Reading a nanobody interface with an Asp23/Gls24 family protein, mutant by mutant

The target, an Asp23/Gls24 family envelope stress response protein from Microbispora (possibly one domain of it): MSLPAERGTTTISERALTKIVERVVGEEEHVTEPPHVSASLSGMVAAVRCDVTIRYPSPVPRVADEIRERVRRRVRELTGVAVENVDIEVVGLVPEQRSGDERRRRPV

The starting nanobody: QLQLVESGGGLVQAGGSMRLSCAASGSFTNYIYGWHRQAPGKQRELVAAILSSSILYDDSVKGRFTISRDNTKNTVYLQMNSLKVEDTAVYYCARVADTYTDPDYWGQGTQVTVSS

The site centers on target Y56, with P57 through R62 running from a loop into a helix and V90 through P95 forming a mostly extended stretch nearby. Binder I32, H36, L46, A49 and V96 gather around the tyrosine, and H36 hydrogen bonds to it. CDR2 lies along the extended stretch, while CDR3 reaches toward the helix.

All structures and binding effects here are computed, not measured. Numbering runs sequentially along each chain rather than following an antibody scheme. Every mutation is on the binder, and each mutant is made from and compared with the working design, meaning the best one so far.

Start with V96T and T99G. V96 sits against target Y56, P57 and S58, while T99 only grazes target S58 and P59. The pair likely makes a much looser binder than the starting design. No reliable bound arrangement emerges. A hydroxyl in place of a valine methyl may suit the tyrosine and proline rings poorly, though the glycine's effect can't be separated out.

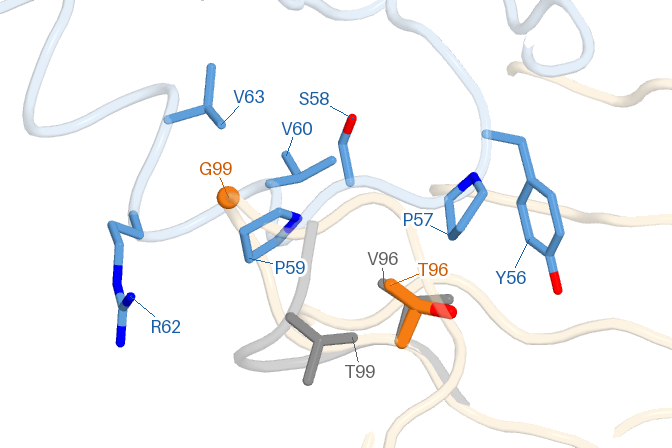
V96T and T99G near target Y56 to P59, with old side chains gray, new ones orange and target residues blue. The close-ups each come from a single predicted structure, whose polar contacts are dashed; the text goes by what most predictions agree on, which may be fewer bonds.

Next are Y31L and D98L. Y31 in CDR1 rests on target P61, and D98 in CDR3 brushes target P59 and R62. This mutant is predicted to bind far worse than the working design, and the model can't place it with any certainty. Aromatic rings stack well on proline, so losing the tyrosine could matter, as could losing a polar residue from CDR3.

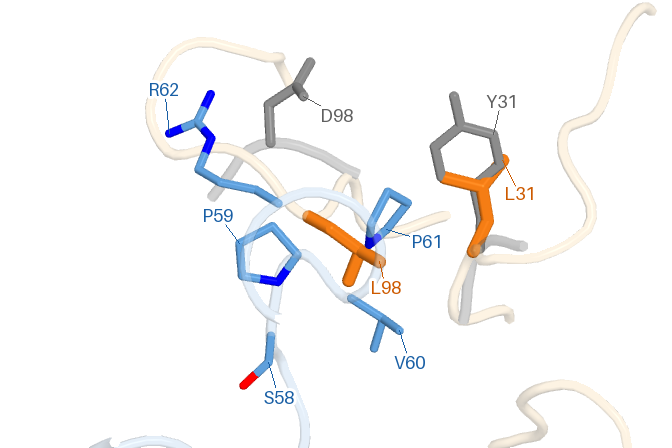
Y31L and D98L beside target P59, P61 and R62.

Now pair V96L with D98L, changing the valine on target Y56 to S58 and the aspartate near target P59 and R62. Predicted binding is down against the working design. The nanobody shifts, leaving L96 hardly in reach of target Y56 and putting L98 on target V90. Binder L51 and S54 find new contacts with target L93, and Y100 with target D65. However, H36 loses its hydrogen bond to target Y56, and I32 and L51 come off target V60. The new contacts apparently don't repay the loss of the central ones.

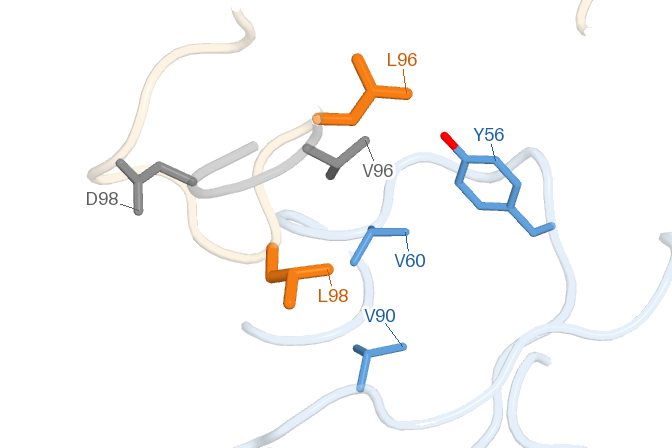
V96L and D98L with target Y56, V60 and V90.

L56I and V96I both keep an aliphatic side chain. Binder L56 lies across target L93, V94 and P95, and V96 meets target Y56 to S58. Here computed binding suffers badly, and there is no trustworthy complex to inspect. Isoleucine branches closer to the backbone than leucine and is larger than valine, so shape may matter even when hydrophobicity is kept.

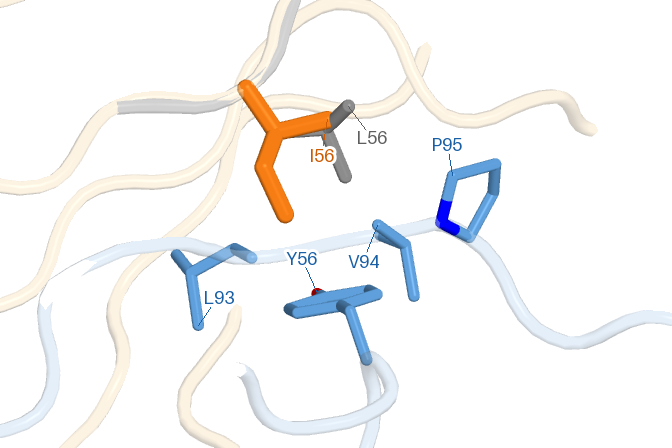
L56I beside target Y56, L93, V94 and P95.

G34L and A49L enlarge two small residues. G34 just reaches target Y56, and A49 sits directly against it. The prediction is a major setback, with no convincing docking. Small residues here probably leave room for the target's ring, and leucines could fill that space.

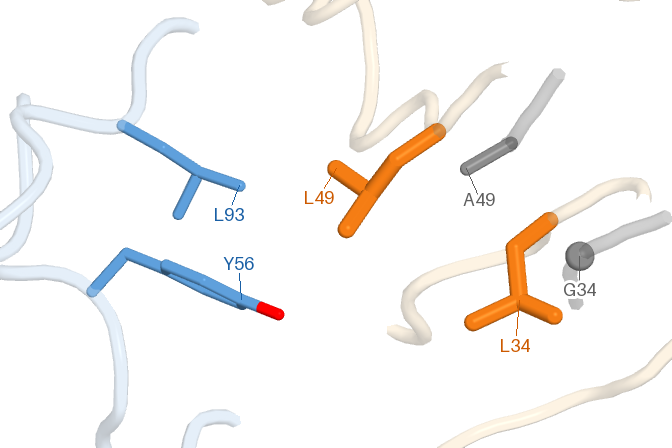
G34L and A49L near target Y56 and L93.

Then come N30F and A49I. N30 is at the fringe of target V60 and P61, and A49 is again the contact with target Y56. The modelled interaction suffers heavily, and the binding position is uncertain. Crowding at 49 would explain both this mutant and the previous one, although neither changes it alone.

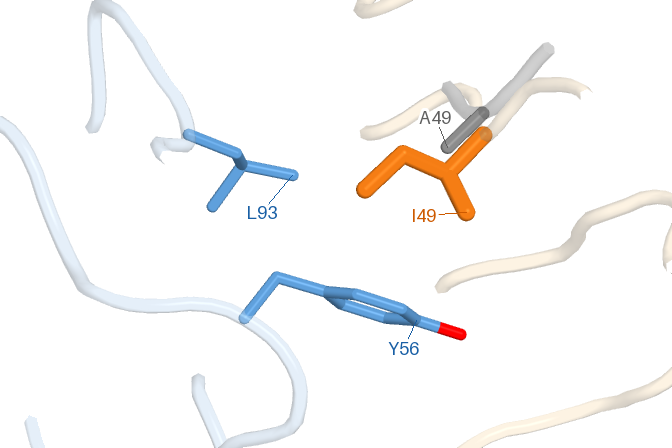
A49I next to target Y56 and L93.

T99G and P103D are both in CDR3, where T99 skims target S58 and P59 and P103 leans on target P57. Together they are expected to make a tighter binder, and this becomes the working design. D103 has no lasting target contact, but the G99 backbone hydrogen bonds to target R62. Binder D98 now rests on target P61 and forms a backbone-to-backbone hydrogen bond with R62, while Y100 hydrogen bonds to target D65. Adding glycine and removing proline plausibly let the loop settle against the helix. Since T99G is also in the first mutant, V96T now looks the likelier problem there.

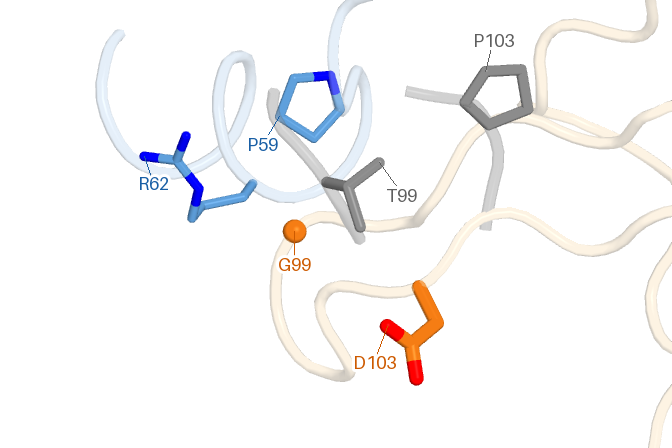
T99G and P103D, shown with target P59 and R62.

On that background, try V96I and D98L. V96 still touches target Y56 to S58, and D98 has its new hold on target P61 and R62. The mutant is predicted to bind far worse, and no dependable complex results. Leucine has the same backbone groups as aspartate, but it may not support the loop shape that presents them to the helix.

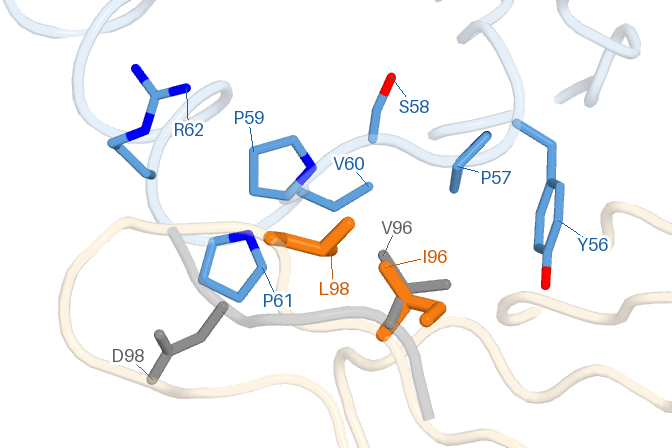
V96I and D98L along target Y56 to R62.

I55P and D98Q change a CDR2 residue with no regular target contact and the aspartate on target P61 and R62. Computed binding is sharply down, with the nanobody's placement unresolved. Proline could distort the backbone between binder S54 and L56, glutamine could unsettle CDR3, or both.

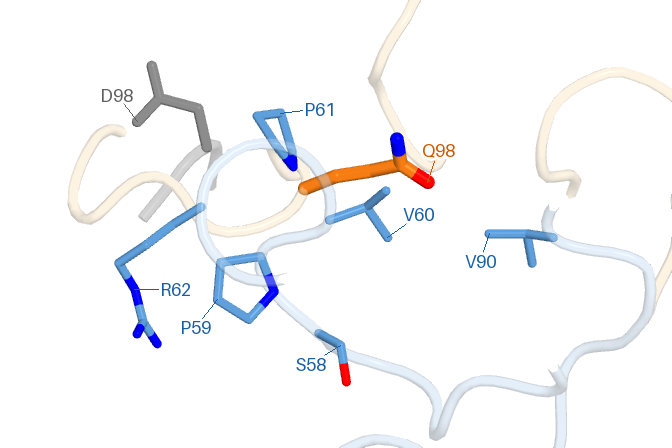
D98Q near target P59, P61 and R62.

Consider S54K with V96I. S54 hydrogen bonds to the target backbone at V90, V91 and G92 and nestles against G92 and L93, while V96 covers target Y56 to S58. Predicted binding suffers. I96 keeps the valine's partners, but K54 lies on target V90 and V91 without the hydrogen bonds. That points toward the lysine, since a short hydroxyl can bond to a nearby backbone where a long side chain overshoots.

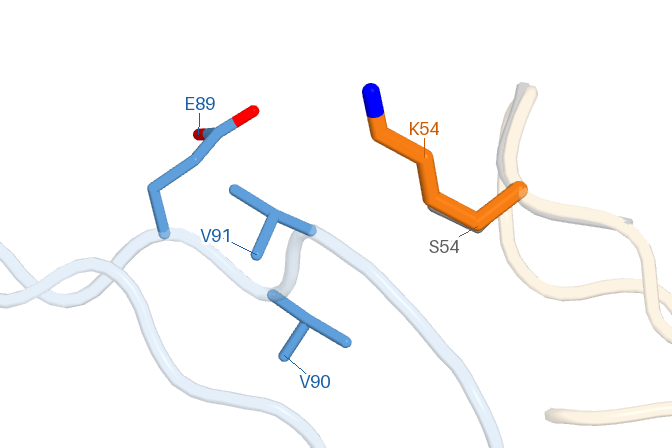
S54K beside target E89, V90 and V91.

A49L with D98L replaces the alanine against target Y56 and the aspartate against target P61 and R62. This is expected to be a large setback. The model offers no credible complex, but the result fits the earlier suspicions about crowding the tyrosine and disturbing CDR3.

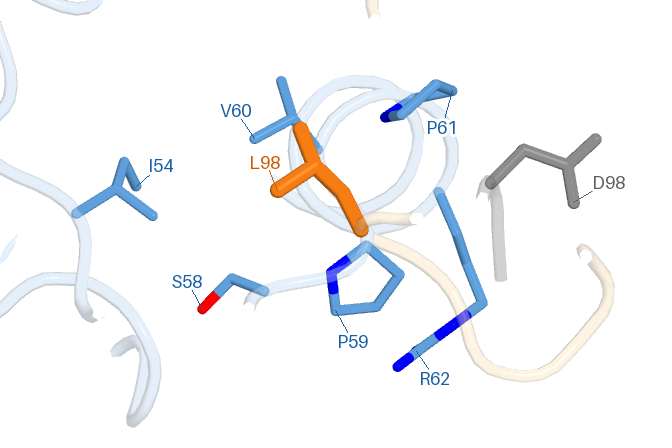
D98L beside target S58 to R62.

N30L and Y100L follow. N30 lightly touches target V60 and P61, while Y100 lies against target R62 and hydrogen bonds to D65. The computed interaction suffers greatly. L30 only grazes target P61, and L100 stays on R62 but has no hydroxyl to offer D65. That lost bond is a reasonable suspect, though the visible changes seem modest for so large a drop.

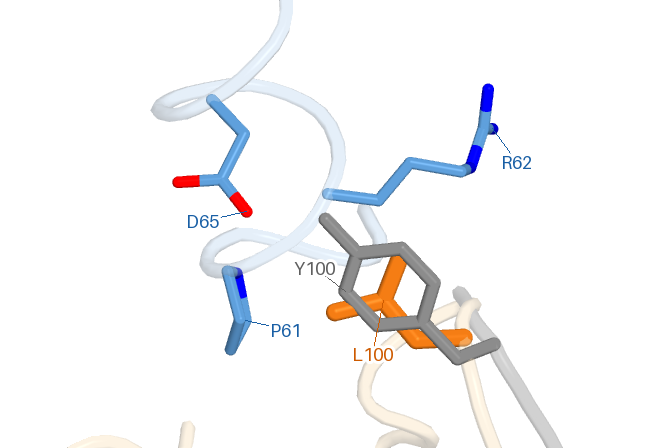
Y100L with target P61, R62 and D65.

L51D and L56R put charges into CDR2. L51 covers target V60 and V90, and binder L56 touches target Y56 and L93 through P95. The pair is predicted to make a much looser binder, with no clear bound position. Both sites face largely nonpolar side chains, so a charge would probably give up its water and get little in return.

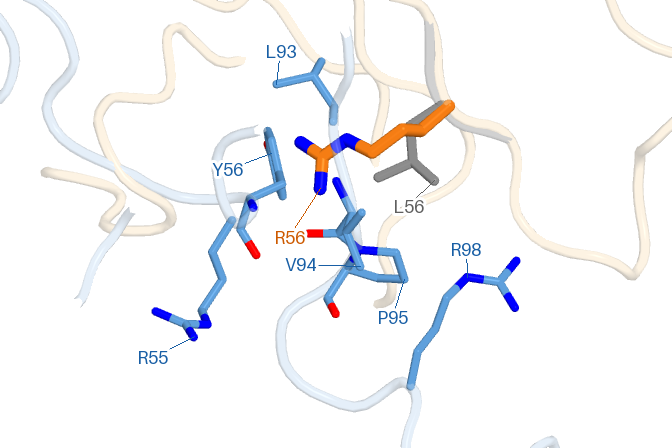
L56R among target R55, Y56, L93, V94, P95 and R98.

Now take I32M and L51W. I32 contacts target Y56 and V60, and L51 contacts target V60 and V90. This mutant is predicted to bind better, so both mutations join the working design. M32 lies on target Y56 and P57, and W51 spans target V60, P61, V90 and L93. Binder Y100 picks up target P61 as Y31 lets go of it, and S54 loses its hold on target G92. The broad indole probably helps by bridging the helix and the extended stretch, though the flexible methionine may contribute too.

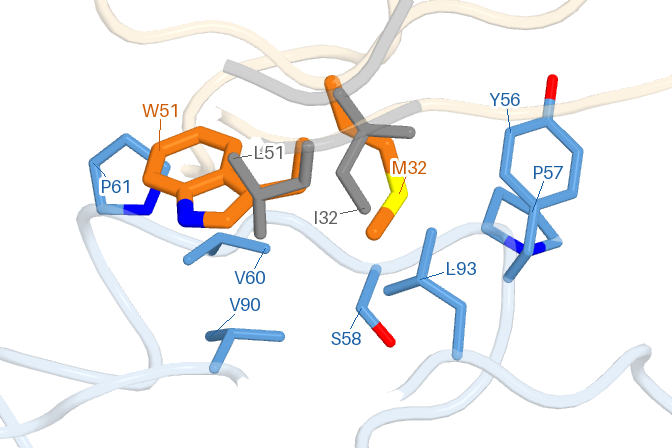
I32M and L51W against target Y56, P57, V60, P61, V90 and L93.

G34F and V96N alter the glycine at the edge of target Y56 and the valine on target Y56 to S58. Modelled binding is far down against the new working design, and no well-defined complex appears. As with G34L and V96T, added bulk at 34 or polarity at 96 may spoil the tyrosine's surroundings.

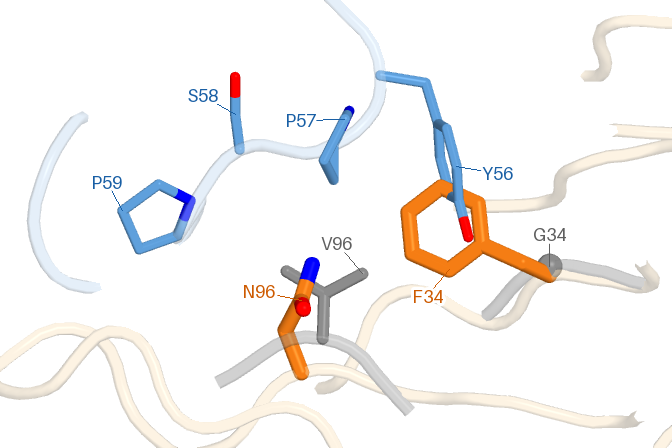
G34F and V96N around target Y56, P57 and S58.

W51Y and V96I change the tryptophan over target V60, P61, V90 and L93 and the valine over target Y56 to S58. The prediction is a wash, so the working design stays. Y51 keeps the tryptophan's partners except P61, and I96 keeps the valine's except S58. Binder S54 regains target G92, while Y100 leaves target P61. Unless the two effects cancel, another aromatic serves at 51 and isoleucine is tolerable at 96. That shifts suspicion in the earlier V96I mutants toward L56I, D98L and S54K.

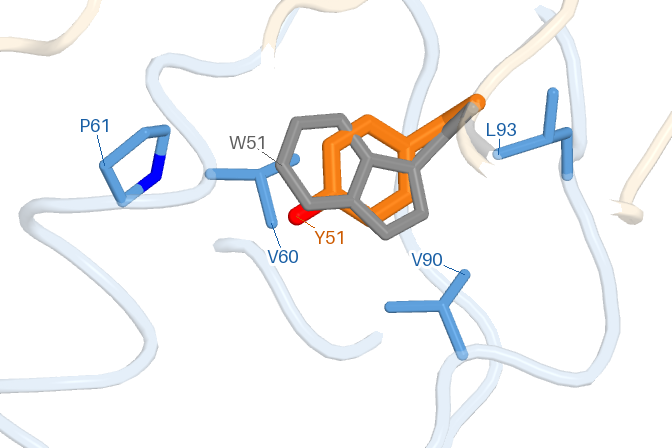
W51Y over target V60, P61, V90 and L93.

M32W and I50L replace the methionine on target Y56 and P57 and an isoleucine that only brushes target L93. This is expected to be a severe setback, and the bound geometry is left in doubt. A rigid indole may be too large where isoleucine and methionine both fit, though I50L could also disturb CDR2.

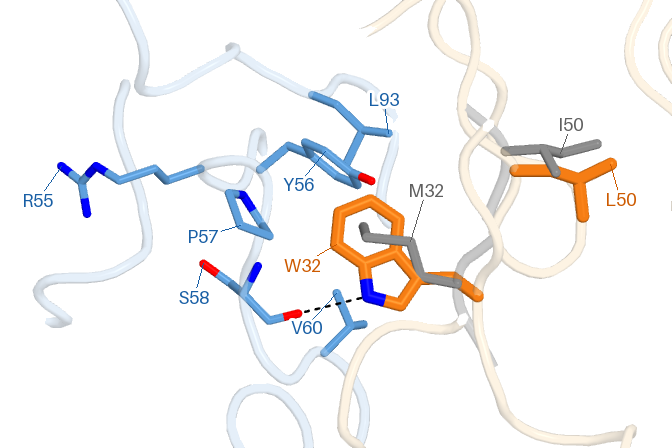
M32W and I50L near target Y56, P57 and L93.

The best design overall carries I32M, L51W, T99G and P103D. It is predicted to bind far better than the start, and its interface is modelled with confidence.

Its sequence: QLQLVESGGGLVQAGGSMRLSCAASGSFTNYMYGWHRQAPGKQRELVAAIWSSSILYDDSVKGRFTISRDNTKNTVYLQMNSLKVEDTAVYYCARVADGYTDDDYWGQGTQVTVSS

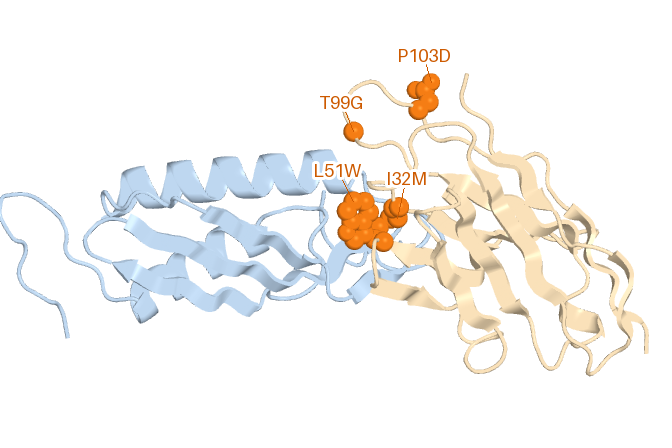
The whole final complex, with the target pale blue, the binder pale orange and side chains that differ from the start as orange spheres.

For this target, the predictions favor a snug, mostly nonpolar seat for its Y56, built from binder M32, L46, A49 and V96, with H36 supplying a hydrogen bond. Positions 34 and 49 seem best kept small, and 96 as valine or perhaps isoleucine. In CDR2 they favor an aromatic at 51 over target V60, V90 and L93, serine at 54 for the target backbone at V90, and leucine at 56 across target L93 to P95. In CDR3 they favor D98 and G99, alongside D103, presenting backbone to target R62, with Y100 reaching target D65.

They disfavor bulk around the target tyrosine, polar residues at 96, charges at 51 and 56, lysine at 54, and replacing binder D98 or Y100. Because the mutations all come in pairs, each single-position preference is an inference, strongest where different mutants agree.